Interviewer: What surface of the target does this binder cover?

Designer: The target is a phosphotransferase enzyme family protein from Penicillium, possibly just one domain. The binder, a nanobody, covers a helical stretch bearing aromatic and polar side chains, along with neighbouring loops that include the N-terminus. None of these binders has been made or assayed, so every structure and outcome is a computed prediction.

Interviewer: The target sequence is: MLFPFPYYRDAVQLPGPLPDQVEIEQATRTLPKSSDYGGRLVVIRDKYVVKYGPLVTENEGYALLFIENQLKTAAPRLYAMYRHRDTLYIVMEYISSISLRDGVAFAHGGK

The starting nanobody is: QVQLQESGGGLVQAGGSLRLSCAASGNISSFDILGWYRQAPGKEREFVASIIPRDLTIYADSVKGRFTISRDNAKNTVYLQMNSLKPEDTAVYYCAVGRLRPGGGRGGMDYWGQGTQVTVSS

Numbering runs sequentially along each chain, without an antibody scheme, and each step edits the template, meaning the best design so far. Is the I51W variant worse at binding the target than the starting design?

Designer: Yes, it is predicted to be far worse. The binder's Ile51, in CDR2, has no stable contact with the target, yet with tryptophan there no reliable pose emerges. The large ring may disturb the nanobody's own packing beneath the loop.

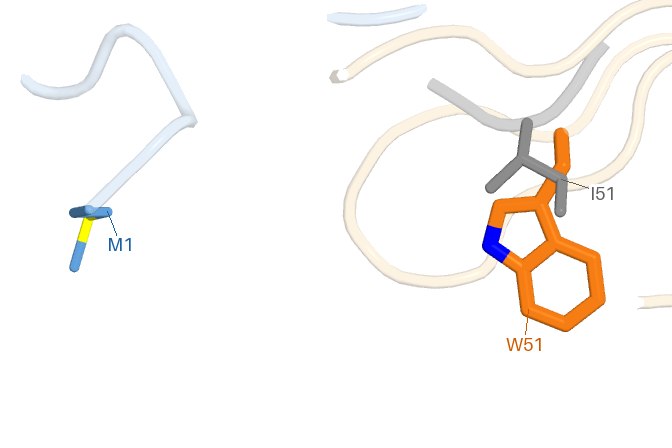
I51W near the target's Met1, with the old side chain gray, the new one orange and target residues blue. The close-ups each come from a single predicted structure, whose polar contacts are dashed; the discussion ignores those that don't recur across predictions.

Interviewer: What is the net effect of S29A?

Designer: A predicted loss in binding. Ser29, in the binder's CDR1, only grazes the target's Met1 and Leu2, but the alanine variant cannot be placed with confidence. Such light contact doesn't explain the loss; perhaps the hydroxyl helps shape the loop.

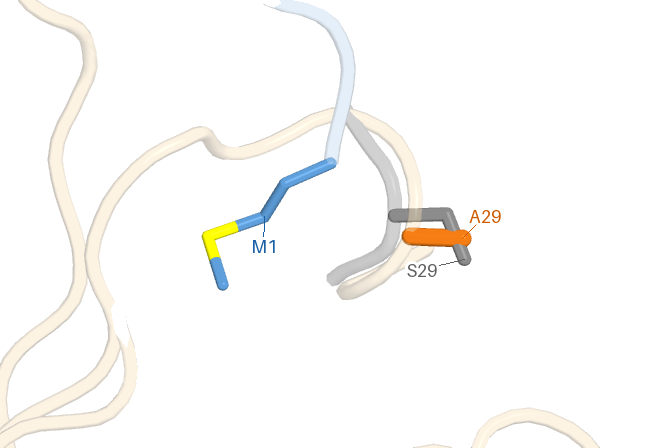
S29A laid onto the template's pose, near the target's Met1.

Interviewer: With D32N, would the binder hold on more firmly?

Designer: Yes, more firmly in the prediction, and this becomes the template. Asp32 in CDR1 merely brushes the target's Met1, Leu2 and Phe3, whereas asparagine rests against Met1 and hydrogen-bonds to the Leu2 backbone. A neutral amide probably suits this greasy segment better than a charge, and it can donate a hydrogen bond. Elsewhere, the binder's Leu100 picks up the target's Tyr62 and lets go of Asn69, while the binder's Ile33 leaves the target's Gln70.

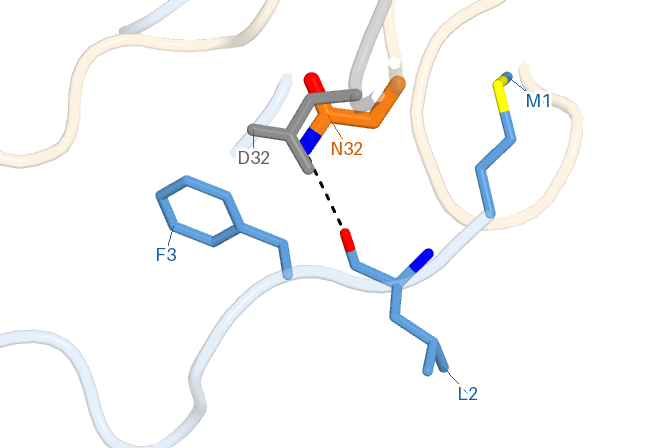
D32N beside the target's Met1, Leu2 and Phe3.

Interviewer: Is the R99T variant a stronger binder than this template?

Designer: No, it is predicted to be weaker. Arg99 in CDR3 skims the target's Asn69, and threonine skims Met1 instead. The binder's Asn32 also loses its bond to Leu2, so the arginine may matter indirectly, by supporting the arrangement of the loops.

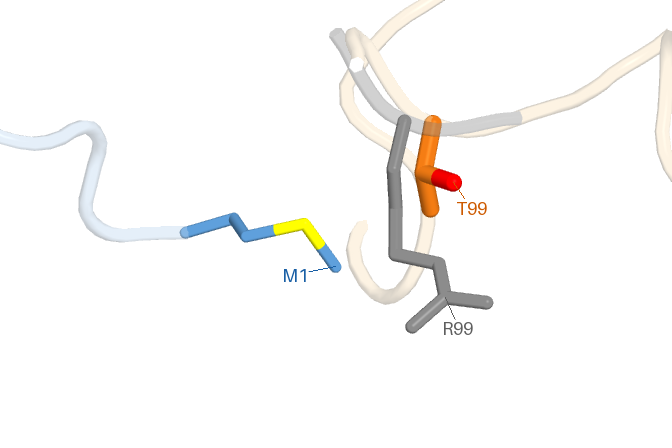
R99T near the target's Met1.

Interviewer: Does G103R undermine what the template already does well?

Designer: No, it builds on it, with better predicted binding, and is carried forward alongside D32N. Gly103 in CDR3 uses its backbone to hydrogen-bond with the target's Arg9 and Gln13. Arginine keeps both bonds and adds a salt bridge to the target's Asp10. That extra pairing of opposite charges is the likely source of the gain.

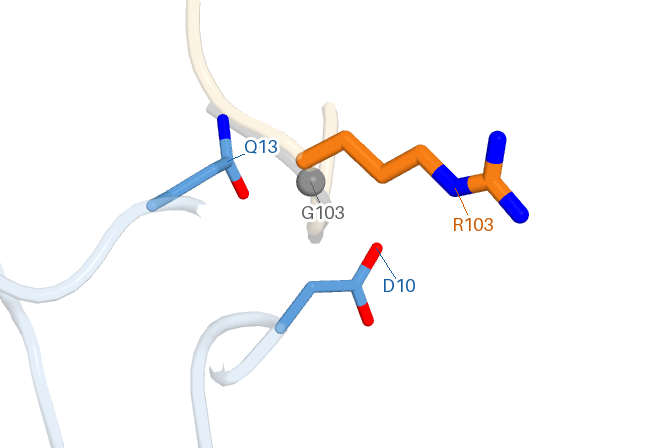
G103R with the target's Asp10 and Gln13.

Interviewer: Does L100K make the binder worse?

Designer: Yes, far worse by prediction. Leu100 in CDR3 nestles among the target's Phe3, Tyr62, Leu65 and Phe66, and lysine leaves no dependable pose. Burying a charge in that hydrophobic cluster, without an opposite charge to meet it, is probably too costly.

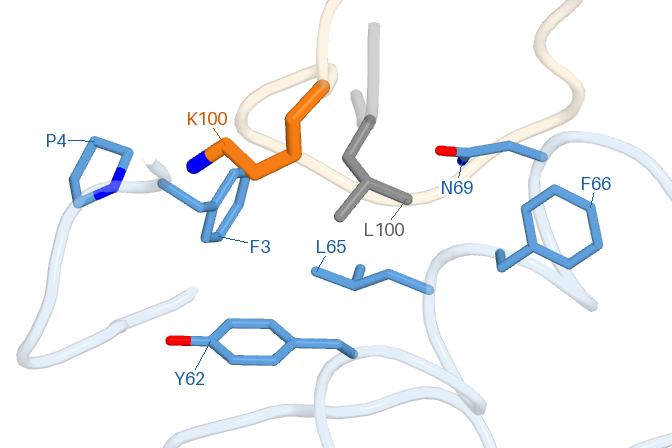
L100K laid onto the template's pose, among the target's Phe3, Pro4, Tyr62, Leu65, Phe66 and Asn69.

Interviewer: What is the net effect of L100M, at the same position?

Designer: A net loss in computed binding, though a smaller one. Methionine retains the target's Phe3, Leu65 and Phe66 but misses Tyr62. The binder's Asn32 gains contact with Met1, and its Met109 with Gln70, while its Gly107 loses a backbone bond to Gln70. Hydrophobicity alone seems insufficient: branched leucine may fit better than a flexible, straight chain.

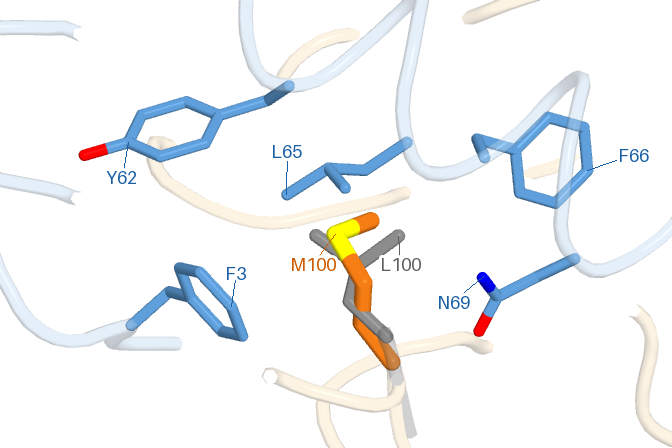
L100M among the target's Phe3, Tyr62, Leu65, Phe66 and Asn69.

Interviewer: Would R101Y give a firmer hold?

Designer: No, the predicted hold is much looser. Arg101 in CDR3 lies against the target's Asn69 and bonds to it through its own backbone, while tyrosine keeps no lasting contact. The binder also loses Asn32's bond to Leu2 and the contacts its Leu34 and Ile51 make with Met1 in this template. The stiff ring may shift CDR3 and unsettle its neighbours.

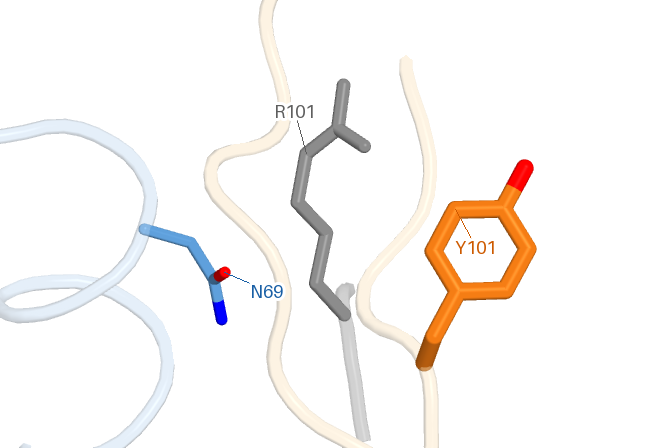
R101Y beside the target's Asn69.

Interviewer: Is the I52L variant a stronger binder?

Designer: No, it is predicted to be about equivalent, so the template stays. Either side chain at this CDR2 position sits against the target's Tyr62 and Phe66, and the binder's Arg54 gains a contact with the target's Glu58. These aromatic rings appear to accept either branching pattern at this spot.

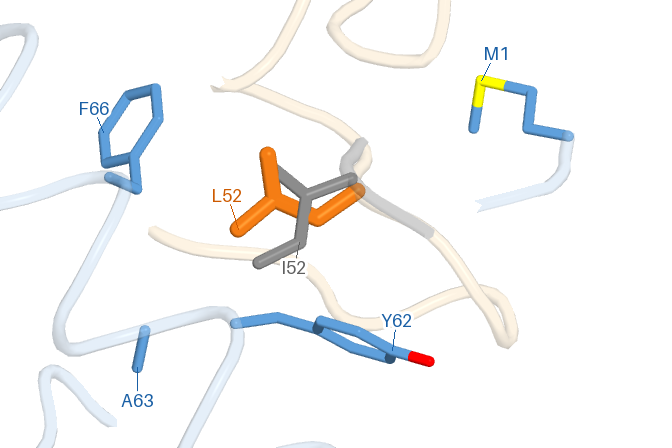
I52L with the target's Met1, Tyr62, Ala63 and Phe66.

Interviewer: Does G107E undermine the template?

Designer: Yes, predicted binding falls. Glutamate keeps this CDR3 glycine's backbone bonds to the target's Asn69 backbone and to Gln70, and the binder's Asn32 gains contact with Met1. The contacts therefore don't account for the loss. Possibly the loop needs glycine's flexibility, or the unpaired charge is a burden.

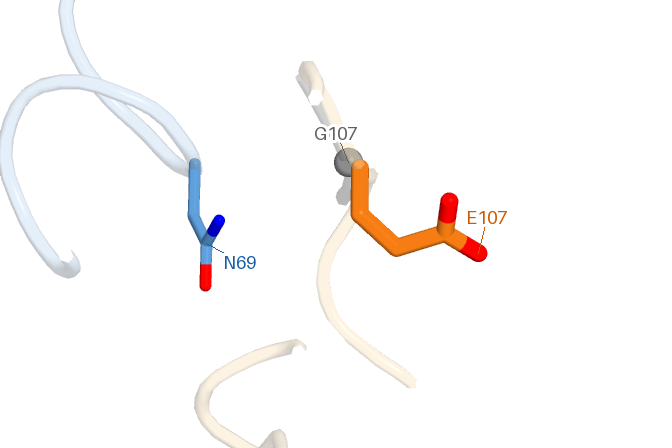
G107E beside the target's Asn69.

Interviewer: Is G104Y worse at binding than the template?

Designer: Yes, it is modelled as far worse. The binder's Gly104, also in CDR3, only brushes the target's Arg9, Glu68 and Asn69, and the tyrosine variant finds no convincing pose. Light contact need not mean spare room, and a ring may crowd the turn or prevent it from forming.

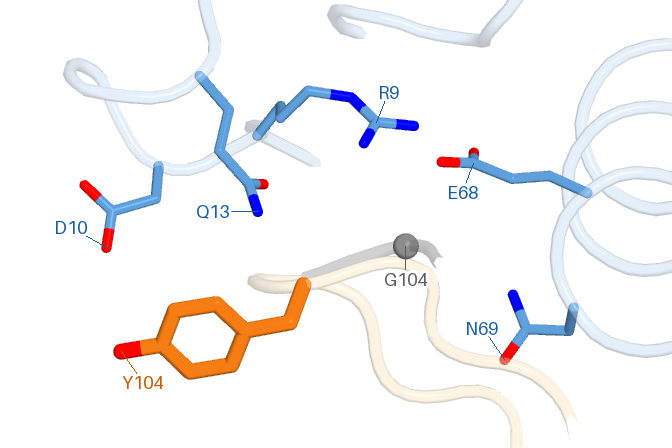
G104Y near the target's Arg9, Asp10, Gln13, Glu68 and Asn69.

Interviewer: What is the net effect of I33L?

Designer: A large predicted loss. Ile33 in CDR1 leans on the target's Phe66. Leucine keeps that contact and also reaches Gln70, but the binder's Gly107 loses its backbone bond to Gln70. Moving the branch point may intrude on that bond, although this only partly explains so large a drop. The same swap is tolerated at binder position 52, so the setting matters.

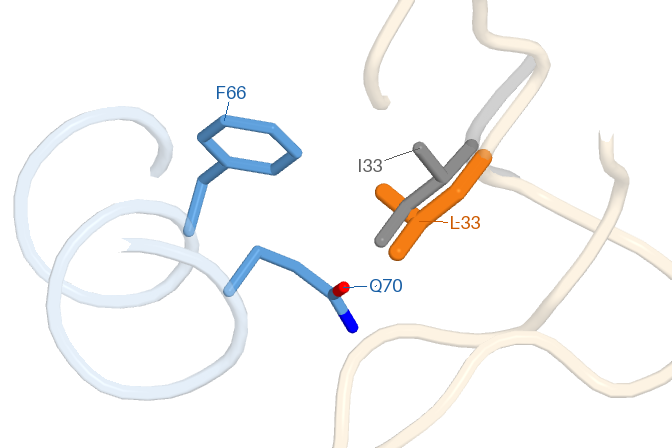
I33L with the target's Phe66 and Gln70.

Interviewer: Would the binder hold more firmly with L100W?

Designer: No, far less firmly, the prediction says. Leucine's contacts with the target's Phe3, Tyr62, Leu65 and Phe66 give way to a complex with no trustworthy pose. Tryptophan is probably too bulky. Taken with lysine and methionine, this suggests a pocket selective for size and shape as well as hydrophobicity.

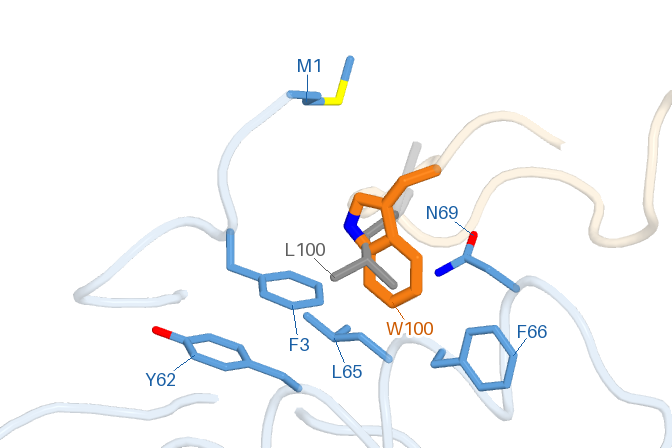
L100W among the target's Met1, Phe3, Tyr62, Leu65, Phe66 and Asn69.

Interviewer: Does R103Y make a stronger binder?

Designer: No, a weaker one by prediction. The binder gives up the salt bridge to the target's Asp10 and the backbone bonds to Arg9 and Gln13, leaving tyrosine in only glancing contact with them. This supports the idea that arginine helps through its charge and reach, rather than bulk alone.

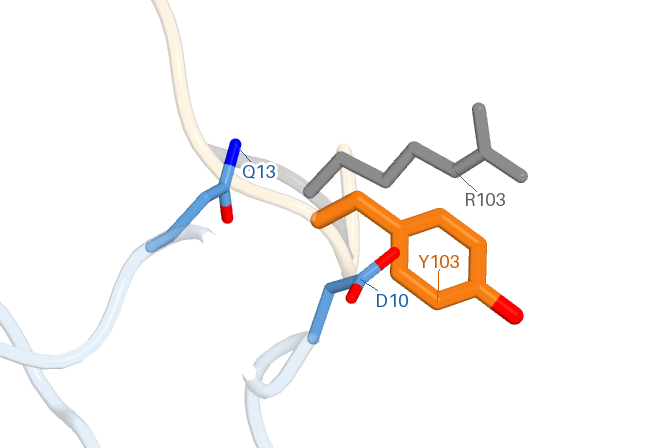
R103Y with the target's Asp10 and Gln13.

Interviewer: Does P102L undermine what the template does well?

Designer: Yes, predicted binding drops sharply. Pro102 in CDR3 sits on the target's Phe3 and makes a backbone hydrogen bond to Tyr7. Leucine preserves both and adds the target's Pro4, so the contacts offer no explanation. Proline's ring may hold the loop in a shape ready for binding.

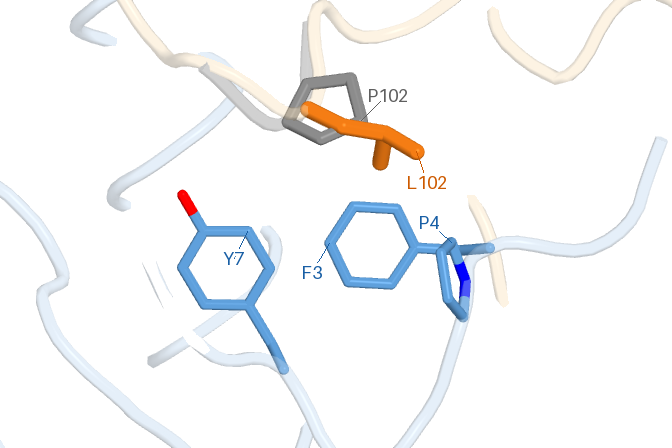
P102L beside the target's Phe3, Pro4 and Tyr7.

Interviewer: Is the G105N variant worse than the template?

Designer: Yes, it is expected to bind less well. The backbone of Gly105 in CDR3 hydrogen-bonds to the target's Glu68 and Asn69, whereas asparagine loses those bonds and just grazes Asn69. Having no side chain probably lets glycine bring the loop close to the helix.

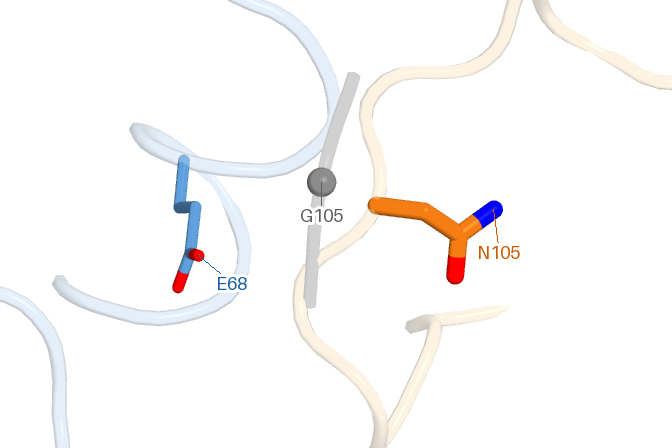
G105N beside the target's Glu68.

Interviewer: What is the net effect of P53L?

Designer: A predicted gain, and it joins the template. Like proline, leucine at this CDR2 position contacts the target's Phe3 and Tyr62. The differences lie around it: the binder's Asp55 gains a hydrogen bond to the target's Asn59, and its Leu56 gains contacts with Tyr62 and Ala63. Releasing proline's constraint may let CDR2 settle against the helix. That apparently outweighs losing Asn32's bond to Leu2 and the Met1 contacts of the binder's Leu34 and Ile51.

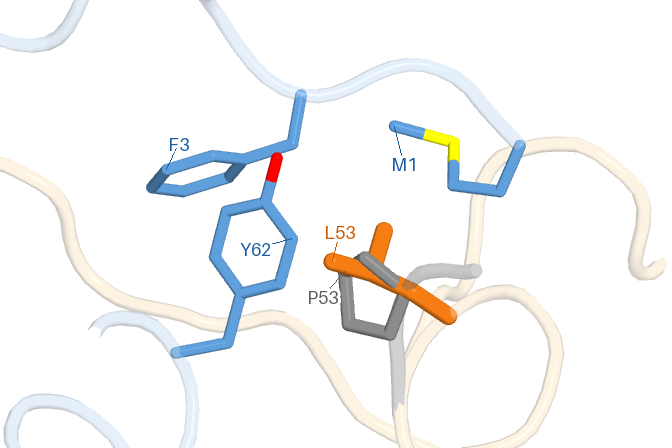
P53L with the target's Met1, Phe3 and Tyr62.

Interviewer: Would F31Q give a firmer hold?

Designer: No, a far looser one in the prediction. Phe31 in CDR1 scarcely meets the target's Met1. Glutamine has no persistent contact, and the binder adopts a different pose. The ring may support the loop's structure, since its small direct contact hardly accounts for the change.

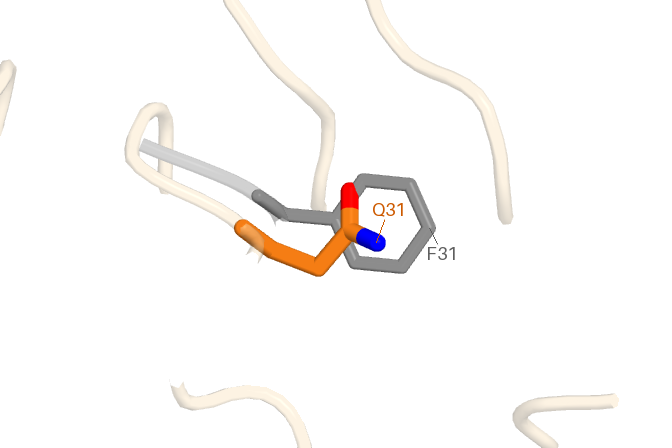
F31Q with the old binder laid onto the new pose, and no target residue close enough to be drawn.

Interviewer: Which design comes out best overall?

Designer: The D32N/P53L/G103R variant, which has a confidently modelled interface and is predicted to bind far better than the start.

Its sequence is: QVQLQESGGGLVQAGGSLRLSCAASGNISSFNILGWYRQAPGKEREFVASIILRDLTIYADSVKGRFTISRDNAKNTVYLQMNSLKPEDTAVYYCAVGRLRPRGGRGGMDYWGQGTQVTVSS

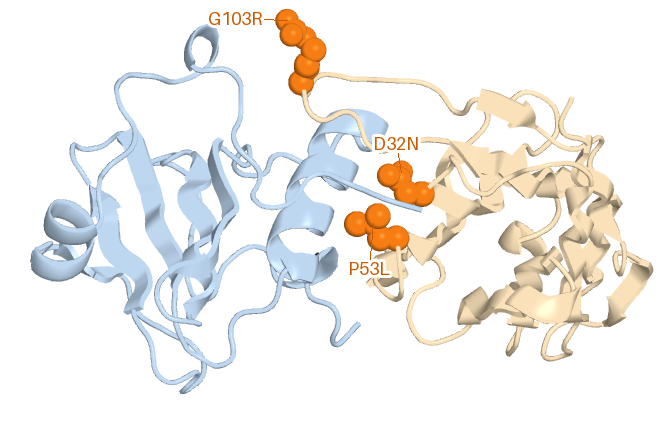
The final complex, with the target pale blue, the binder pale orange and the side chains that differ from the start as orange spheres.

Interviewer: What does this target want from a binder?

Designer: The predictions favor close-fitting hydrophobic side chains over the target's Phe3, Tyr62, Leu65 and Phe66. The binder's Ile33, Phe47, Ser50, Ile52, Ile58 and Leu100 gather around Phe66, while its Leu53 and Leu56 cover Tyr62. Among the residues tried, leucine is preferred at 53 and 100 and isoleucine at 33, while 52 accepts either.

Around that core, they favor a neutral amide at binder position 32, against the target's Met1, and arginine at 103, paired with the target's Asp10. CDR3 does best with Arg101, Pro102 and glycines at 104, 105 and 107, a stretch whose backbone bonds to the target's Tyr7, Gln13, Glu68, Asn69 and Gln70.

They disfavor charge or extra bulk at binder position 100, aromatic rings at 51, 101, 103 and 104, and side chains on those glycines. They also favor keeping the binder's Ser29, Phe31 and Arg99: a residue that hardly meets the target can still be costly to replace.